Sequence edits in a nanobody modelled against a cyanobacterial DUF4277 protein

The target is a DUF4277 domain-containing protein from Cyanophyceae, and the sequence used may represent one domain of it. The site is almost entirely helical and is lined mainly by aliphatic and aromatic side chains. All structures and effects on binding described here come from computation, not from experiment.

Target sequence: MAHLPQQIISERIDDVVLLLEVMKKMGLPEILNQYLPRHWKQEGLDWGWVACIWLSYIISQGDHRKVRVREWVEQRHYTIEQVCGIKIRETDFTDDRLGILLKRLSKPETWK

Starting nanobody (VHH) sequence: EVQLVESGGGLVQAGGSLRLSCVASGIDSGLNFMAWYRQPPGNERDWVATIIIKVLLYADSVKGRFTVSRDNAKNTLYLQMNSLEPEDTATYYCWDILKNIWGQGTLVTVSS

Backbone model:
């Protein structure tokens, strides 16, 4: 709340925009989706987008803590949605969701 | 257990080049989520570059001068640094993003 609409907040949002635009342009979400197929019953964002947005958090904040990712996304969700052309659900960046993602990314079988 | 050891740092004149290495042990999923950070003397760590599968991301301050590459046969990540400037003086760290493991760092000093 206190960070909207200030020059400092705008510059941080611009950094996220640049990272996400490069990731989108390079096809990173689609590449990750090939390794992380969505379960047929699963709703919400494809794993590729969850990963890309989470990585943008890590790069921009220098912080690996999953608990703060949801807050970070909430503060920026409309910007992320516009840049990426996606819809973010409240449950897309919970600790449980990010934990599943990390586990799948850490398995050697994922990358075969 | 993943361990990362950086090397290749040293003293170099402005305009010069260095290649840093980060040797990883214990990685069985490849070097798919790796980053380079640097910490200038007396300052916080700054992001330098990230490699995610085949996608390369660079900080604006190093774009065009630094190149990340990897050799999976040697479990080694490289940072080729060209056109070095005094502002590039820092301890350089590699980071395994998924495991949240940092190397010990290698010092680069760029003199005028």
């Amino acid at each position: 709340m206190a960070h909207l609409p200030q020059q400092i907040i705008s510059e941080r949002i611009d950094d996220v925009v640049l990272l996400l635009e490069v990731m989108k342009k390079m096809g990173l979400p689609e590449i990750l989706n090939q390794y992380l197929p969505r379960h047929w019953k699963q709703e919400g964002l494809d794993w590729g987008w969850v990963a890309c947005i989470w990585l943008s958090y890590i790069i921009s904040q220098g912080d690996h803590r999953k608990v703060r990712v949801r807050e970070w996304v909430e503060q920026r969700h409309y910007t992320i949605e516009q840049v990426c052309g996606i819809k973010i659900r409240e449950t897309d960046f919970t600790d449980d969701r990010l934990g599943i993602l990390l586990k799948r990314l850490s398995k050697p079988e994922t990358w075969k | 257990e993943v361990q990362l050891v950086e090397s290749g740092g040293g003293l170099v004149q402005a305009g010069g080049s260095l290649r840093l290495s980060c040797v990883a042990s214990g990685i069985d999923s490849g070097l798919n989520f790796m980053a380079w950070y640097r910490q200038p003397p007396g300052n916080e760590r700054d992001w330098v570059a990230t490699i995610i599968i085949k996608v390369l991301l660079y900080a604006d301050s190093v774009k065009g001068r630094f190149t990340v590459s990897r050799d999976n046969a040697k479990n080694t990540l490289y940072l080729q640094m060209n056109s070095l400037e005094p502002e590039d003086t820092a301890t350089y760290y590699c980071w395994d993003i998924l495991k949240n493991i940092w190397g010990q760092g290698t010092l680069v000093t760029v003199s005028s």

Residues are numbered sequentially along each chain, not by an antibody scheme. At the start, the binder's CDR2 lies along the target's V22 to Y35 stretch, CDR1 reaches target L105 and W111, and CDR3 meets target W54, I58 and H64. Every edit is to the binder. Each variant is made from and compared with the working design, the best so far.

Variant 1. N32T changes a CDR1 asparagine that only grazes target W111. The edit is predicted to be harmful. Threonine sits more firmly against W111, but binder L98 loses target W54, so the local contact may come at the expense of CDR3's fit.

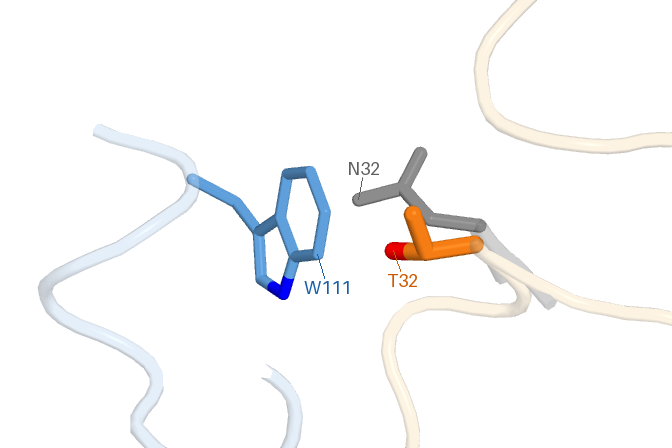
N32T beside target W111, with the old side chain in gray, the new one in orange and target residues in blue. Each close-up shows one of several predicted models, with close polar atoms joined by dashes; the text counts only contacts that most of the models share.

Variant 2. L57H replaces a CDR2 leucine lying against target V22 and M23, and L98F a CDR3 leucine against target W54 and L105. Predicted binding is reduced. F98 reaches further, adding target L55, I58 and L102, but H57 trades its partners for M26, and binder W47 and T50 lose their hold on the target. A polar ring probably suits the V22 and M23 surface poorly, although either edit could be responsible.

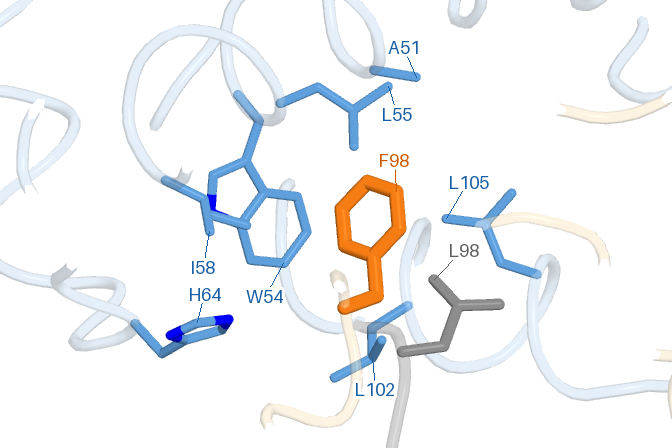
L98F among target W54, L55, I58, L102 and L105.

Variant 3. I97K and L98S alter neighbors in CDR3. I97 touches target I58 and makes a backbone hydrogen bond to H64, while L98 touches target W54 and L105. The result is a large predicted loss, and the binder can no longer be placed reliably. A charge and a small hydroxyl are likely poor substitutes for hydrocarbon on this nonpolar surface.

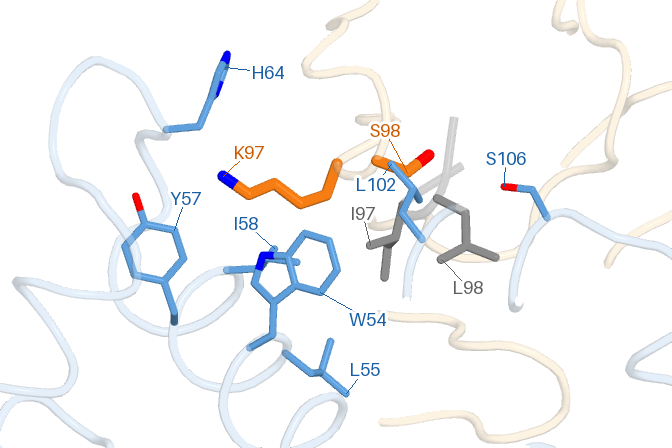
I97K and L98S near target W54, I58, H64 and L102.

Variant 4. D28L changes a CDR1 aspartate that brushes target P108, and L98I changes the leucine against target W54 and L105. The pair is predicted to strengthen binding and is carried forward. Binder L28 rests on P108, and I98 keeps the leucine's partners while adding target S106. Binder T50 loses target I59, and binder I97 loses I58 and its hydrogen bond. A less polar neighbor for the proline or a better fit at 98 could explain the gain.

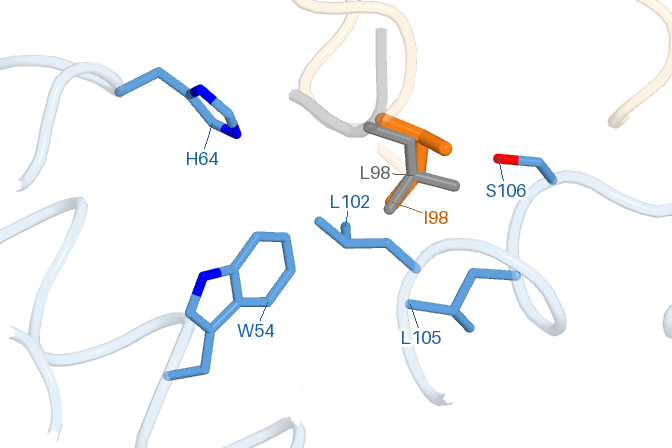
L98I with target W54, L105 and S106.

Variant 5. I98H replaces the isoleucine on target W54, L105 and S106, and N100S shortens a CDR3 residue touching target H64. The variant comes out far behind in the prediction, with no dependable binding geometry. As in variant 3, a polar residue at 98 is a plausible cause, but it is again accompanied by another edit.

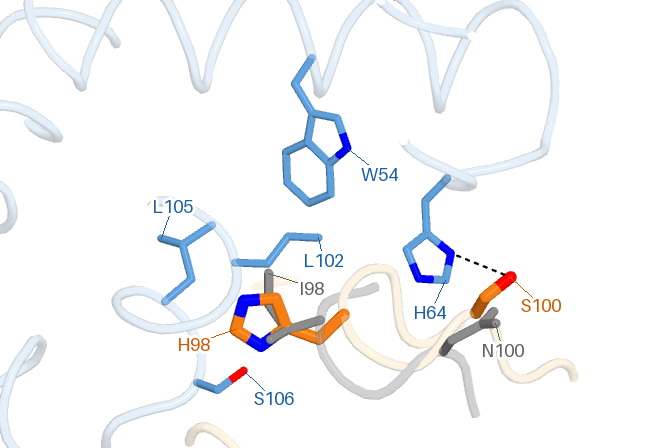
I98H and N100S near target W54, H64, L105 and S106.

Variant 6. N32T, at the light contact with target W111, is now combined with I53F in CDR2, where isoleucine touches target I31, Y35 and W111. Predicted binding is sharply reduced, and the modelled complex is uncertain. N32T was unfavorable alone, and a rigid ring at 53 may also crowd the target's aromatic side chains.

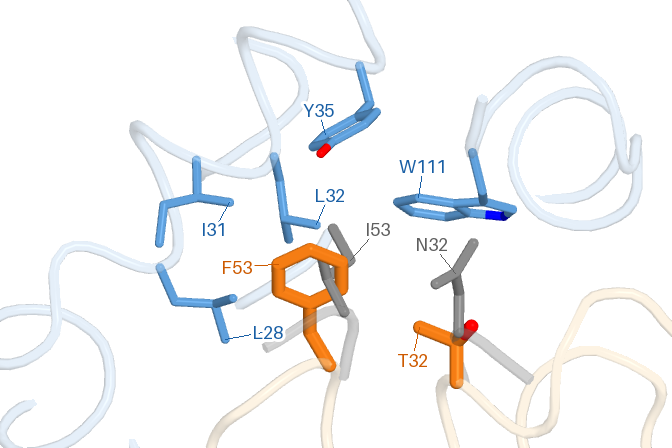
I53F and N32T with target I31, Y35 and W111.

Variant 7. L28E changes the binder leucine on target P108, and V55L enlarges a CDR2 valine on target M26 and L28. Together they are predicted to weaken binding greatly. E28 still meets P108, but binder L55 moves onto target M23 and M26 and the whole binder shifts. Its F33, W47 and I53 lose target L32, L19 and Y35, respectively. The longer residue at 55 may push CDR2 out of place, though the new charge could also contribute.

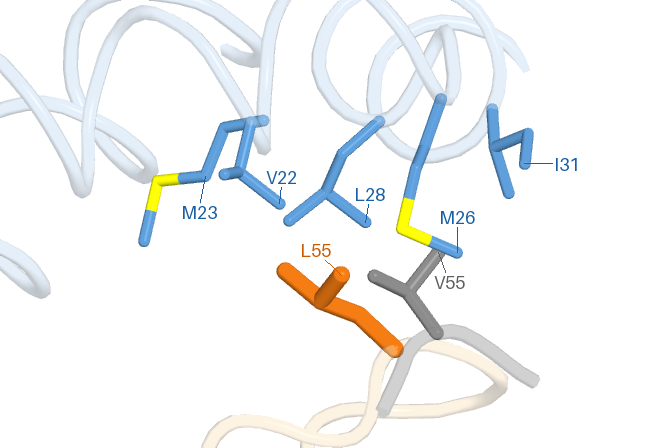
V55L with target M23, M26 and L28.

Variant 8. S29T and N32H enlarge CDR1 residues that each skim target W111. The combination is predicted to be very harmful. T29 contacts target P108, H32 contacts W111, and binder I97 regains its hydrogen bond to target H64, yet binder I98 loses target W54. This echoes variant 1 and suggests that added CDR1 contact does not make up for a displaced residue 98.

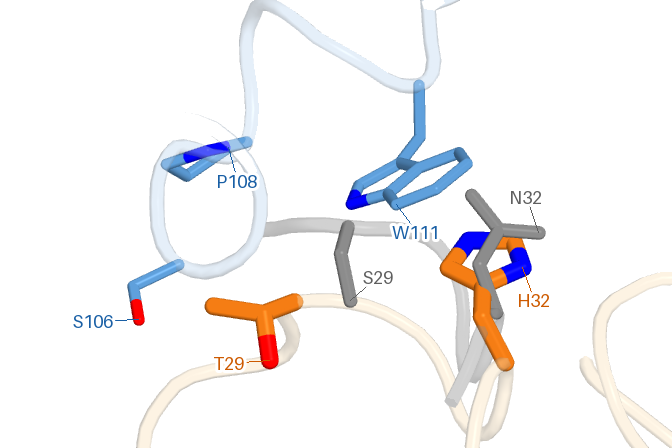
S29T and N32H beside target S106, P108 and W111.

Variant 9. S29Y alone puts a large aromatic residue in place of the serine that skims target W111. It gives a large predicted loss. No trustworthy arrangement of the chains emerges, so contacts cannot explain the result, although the ring may be hard to accommodate in this design.

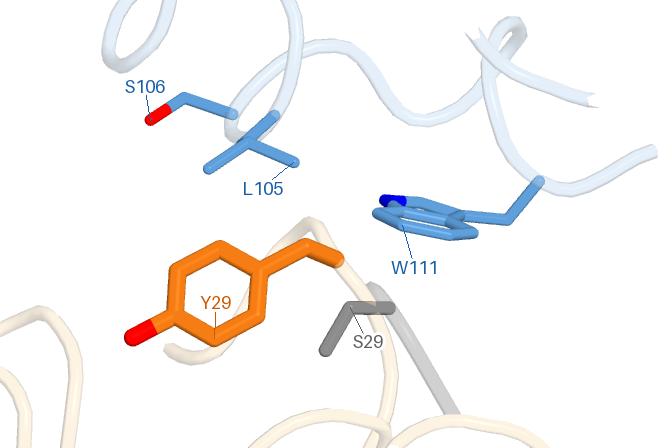
S29Y near target L105, S106 and W111.

Variant 10. I52V removes one carbon from a CDR2 residue touching target L28 and L55. The edit is predicted to be helpful and joins the working design. Valine keeps target L28 and gives up L55. Since the gain comes with less contact, the smaller branched side chain may let the surrounding loop settle more comfortably.

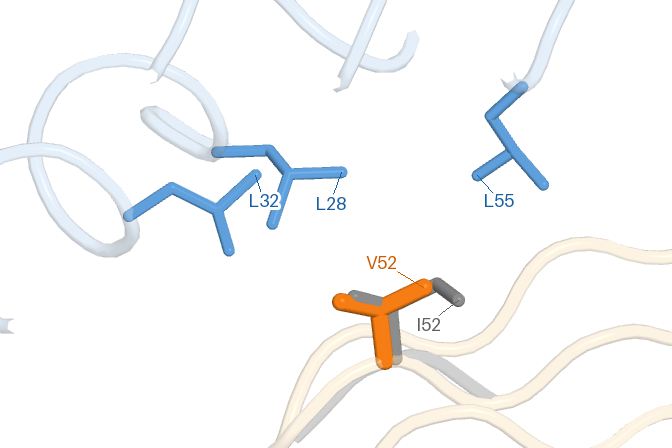
I52V with target L28, L32 and L55.

Variant 11. I53V shortens the residue on target I31, Y35 and W111, while K54P replaces a CDR2 lysine lying against target I31. Predicted binding is much reduced. P54 retains I31, but V53 only grazes I31 and Y35 and no longer reaches W111. Valine is probably too short here, and proline may also constrain the loop unfavorably.

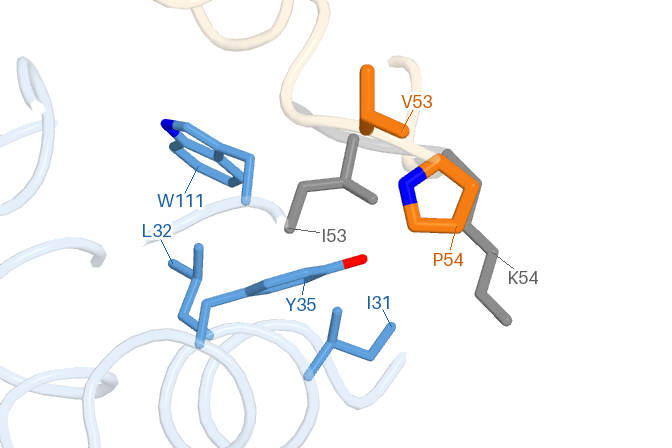
I53V and K54P with target I31, Y35 and W111.

Variant 12. V55M lengthens the valine on target M26 and L28, and N100Y replaces an asparagine that now touches target R65. The variant falls far behind in the prediction and has no well-defined placement. Limited room at 55 would fit both this result and variant 7, but the tyrosine cannot be ruled out.

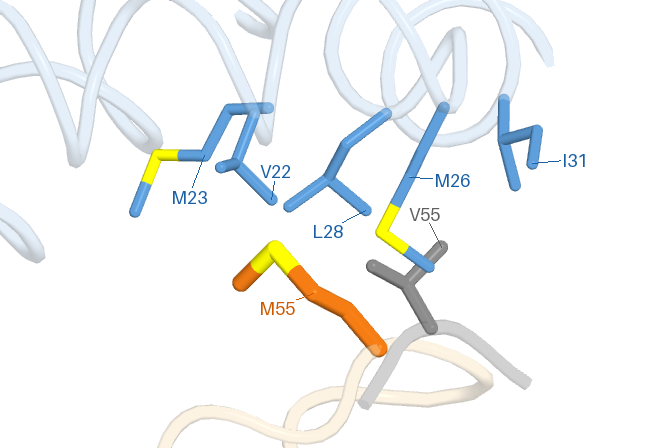
V55M among target M23, M26, L28 and I31.

Variant 13. L28T changes the binder's CDR1 leucine, which by now only brushes target P108. The edit is predicted to be harmless but offers no gain, so leucine stays. Threonine makes no persistent contact, suggesting that the leucine contributes little packing at this stage.

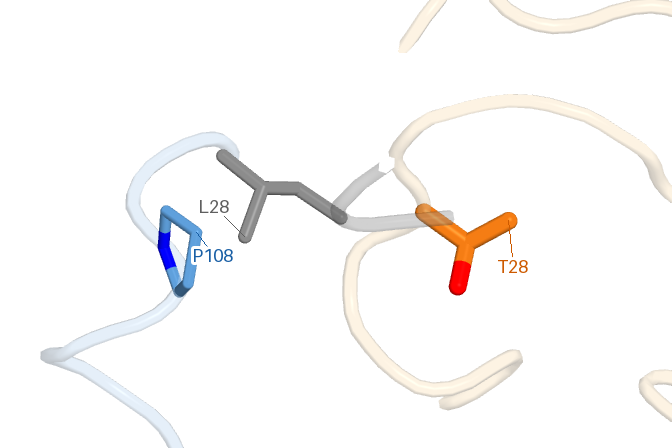
L28T beside target P108.

Variant 14. S29Y is paired with L56P in CDR2. S29 now has no stable target contact, and binder L56 lightly touches target M26. Predicted binding is improved, and both edits are kept. Y29 lies against target P108, P56 makes no lasting contact, and binder K54 loses target I31. Aromatic rings often pack well against proline, but S29Y alone was strongly unfavorable in variant 9. The difference may lie in P56 shaping CDR2, in the intervening I52V, or in both.

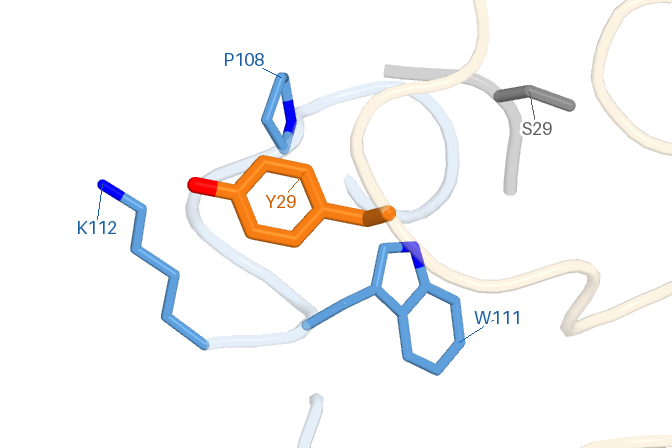
S29Y near target P108, W111 and K112, with the old binder laid onto the new pose.

Variant 15. Y29T replaces the tyrosine on target P108, and N32D puts a charge on a residue now resting against target W111. The pair is predicted to weaken binding. T29 scarcely reaches P108, D32 stays on W111, and binder I98 gains a backbone hydrogen bond to target R65. That bond apparently does not offset the loss of the ring, the carboxylate beside tryptophan, or the two combined.

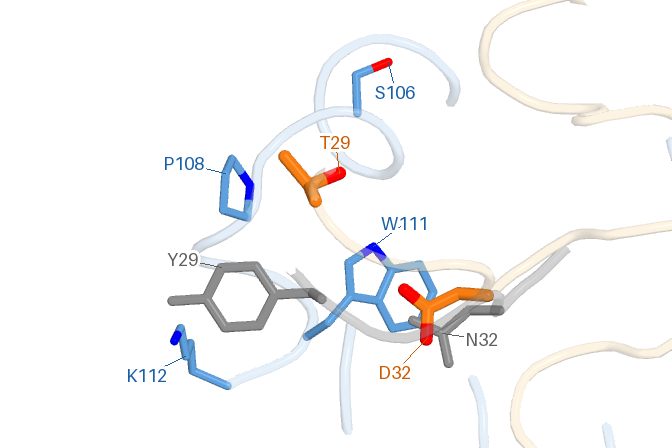
Y29T and N32D with target P108, W111 and K112.

Variant 16. F33M replaces a CDR1 ring touching target L32, W54, L105 and W111, and I97V trims a residue now on target W54. Predicted binding is essentially unchanged, and the edits are not adopted. M33 keeps only L105, while V97 keeps W54. Both remain hydrophobic, which may help, but the contacts do not explain why so much lost packing costs so little.

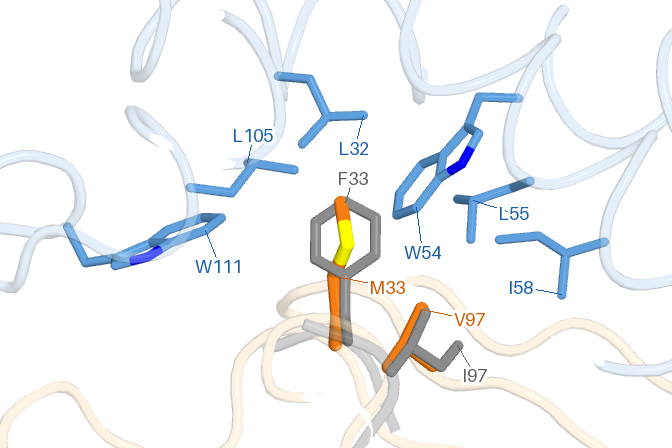
F33M and I97V with target L32, W54, L105 and W111.

Variant 17. T50S removes a methyl group from a CDR2 residue now on target L55, and I53L moves the branch point of the residue on target Y35 and W111. The outcome is a large predicted loss. L53 adds target L32 and binder F33 gains target L55, but S50 merely brushes target I59 and binder I97 loses target W54. The interface may depend on the exact shape of one or both original side chains.

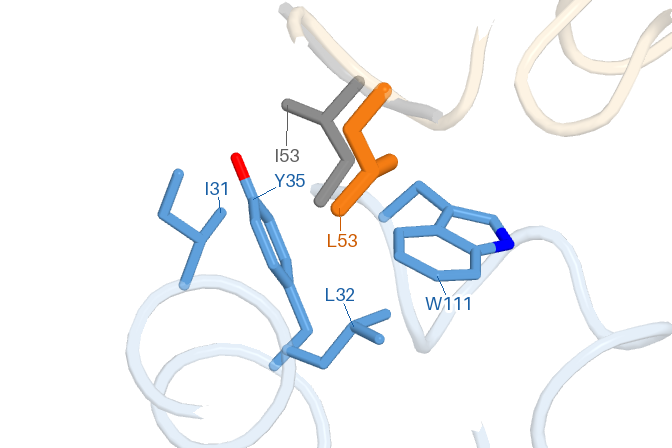
I53L with target I31, L32, Y35 and W111.

Variant 18. V55F enlarges the residue on target M26 and L28, and L57V shortens the one on target V22 and M23. These edits are predicted to be strongly harmful, leaving the binder's position unresolved. Crowding at 55 and insufficient reach at 57 are both plausible.

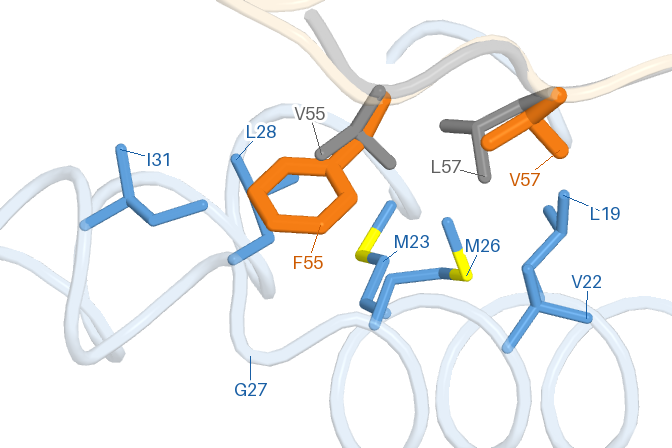
V55F and L57V near target V22, M23, M26 and L28, with the variant laid onto the earlier design's pose.

The best design overall is variant 14, which carries D28L, S29Y, I52V, L56P and L98I. It comes out far ahead of the start in the prediction, and its interface is modelled with confidence.

Final sequence: EVQLVESGGGLVQAGGSLRLSCVASGILYGLNFMAWYRQPPGNERDWVATIVIKVPLYADSVKGRFTVSRDNAKNTLYLQMNSLEPEDTATYYCWDIIKNIWGQGTLVTVSS

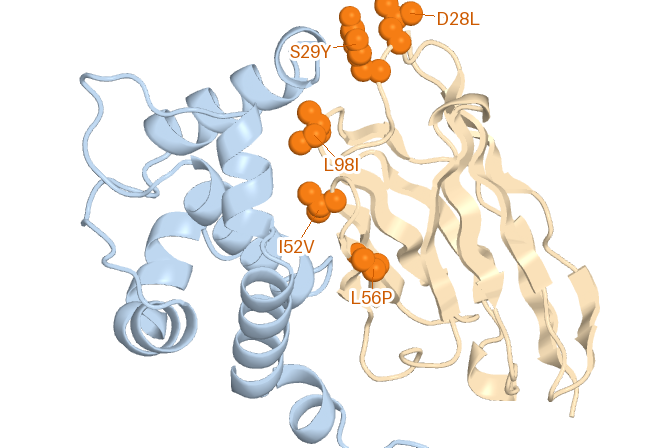
The final complex, with the target in pale blue, the binder in pale orange and side chains that differ from the start as orange spheres.

The predictions favor a hydrophobic binder surface with closely fitted side chains. In CDR2, they favor valine at 52 against target L28 and L32, isoleucine at 53 against Y35 and W111, valine at 55 against M26 and L28, and leucine at 57 against V22 and M23. Binder W47, T50 and W95 cover target L19, L55, I58 and I59. In CDR3, branched aliphatic residues suit 97 and 98, with I98 spanning target W54, L105 and S106. In CDR1, the predictions favor asparagine at 32 beside target W111 and a hydrophobic residue at 33. Tyrosine at 29, on target P108, is favored only in the design that also has V52 and P56.

The predictions disfavor polar residues at 57, 97 and 98, anything larger than valine at 55, and the tested replacements of N32 and I53. Most of this evidence comes from paired edits, so individual assignments remain tentative. Binder D60 lies near the like-charged target D15, a possible repulsion that no variant tests. Additional contacts alone are a poor guide here, since several variants gain them while losing packing elsewhere and come out behind in the prediction.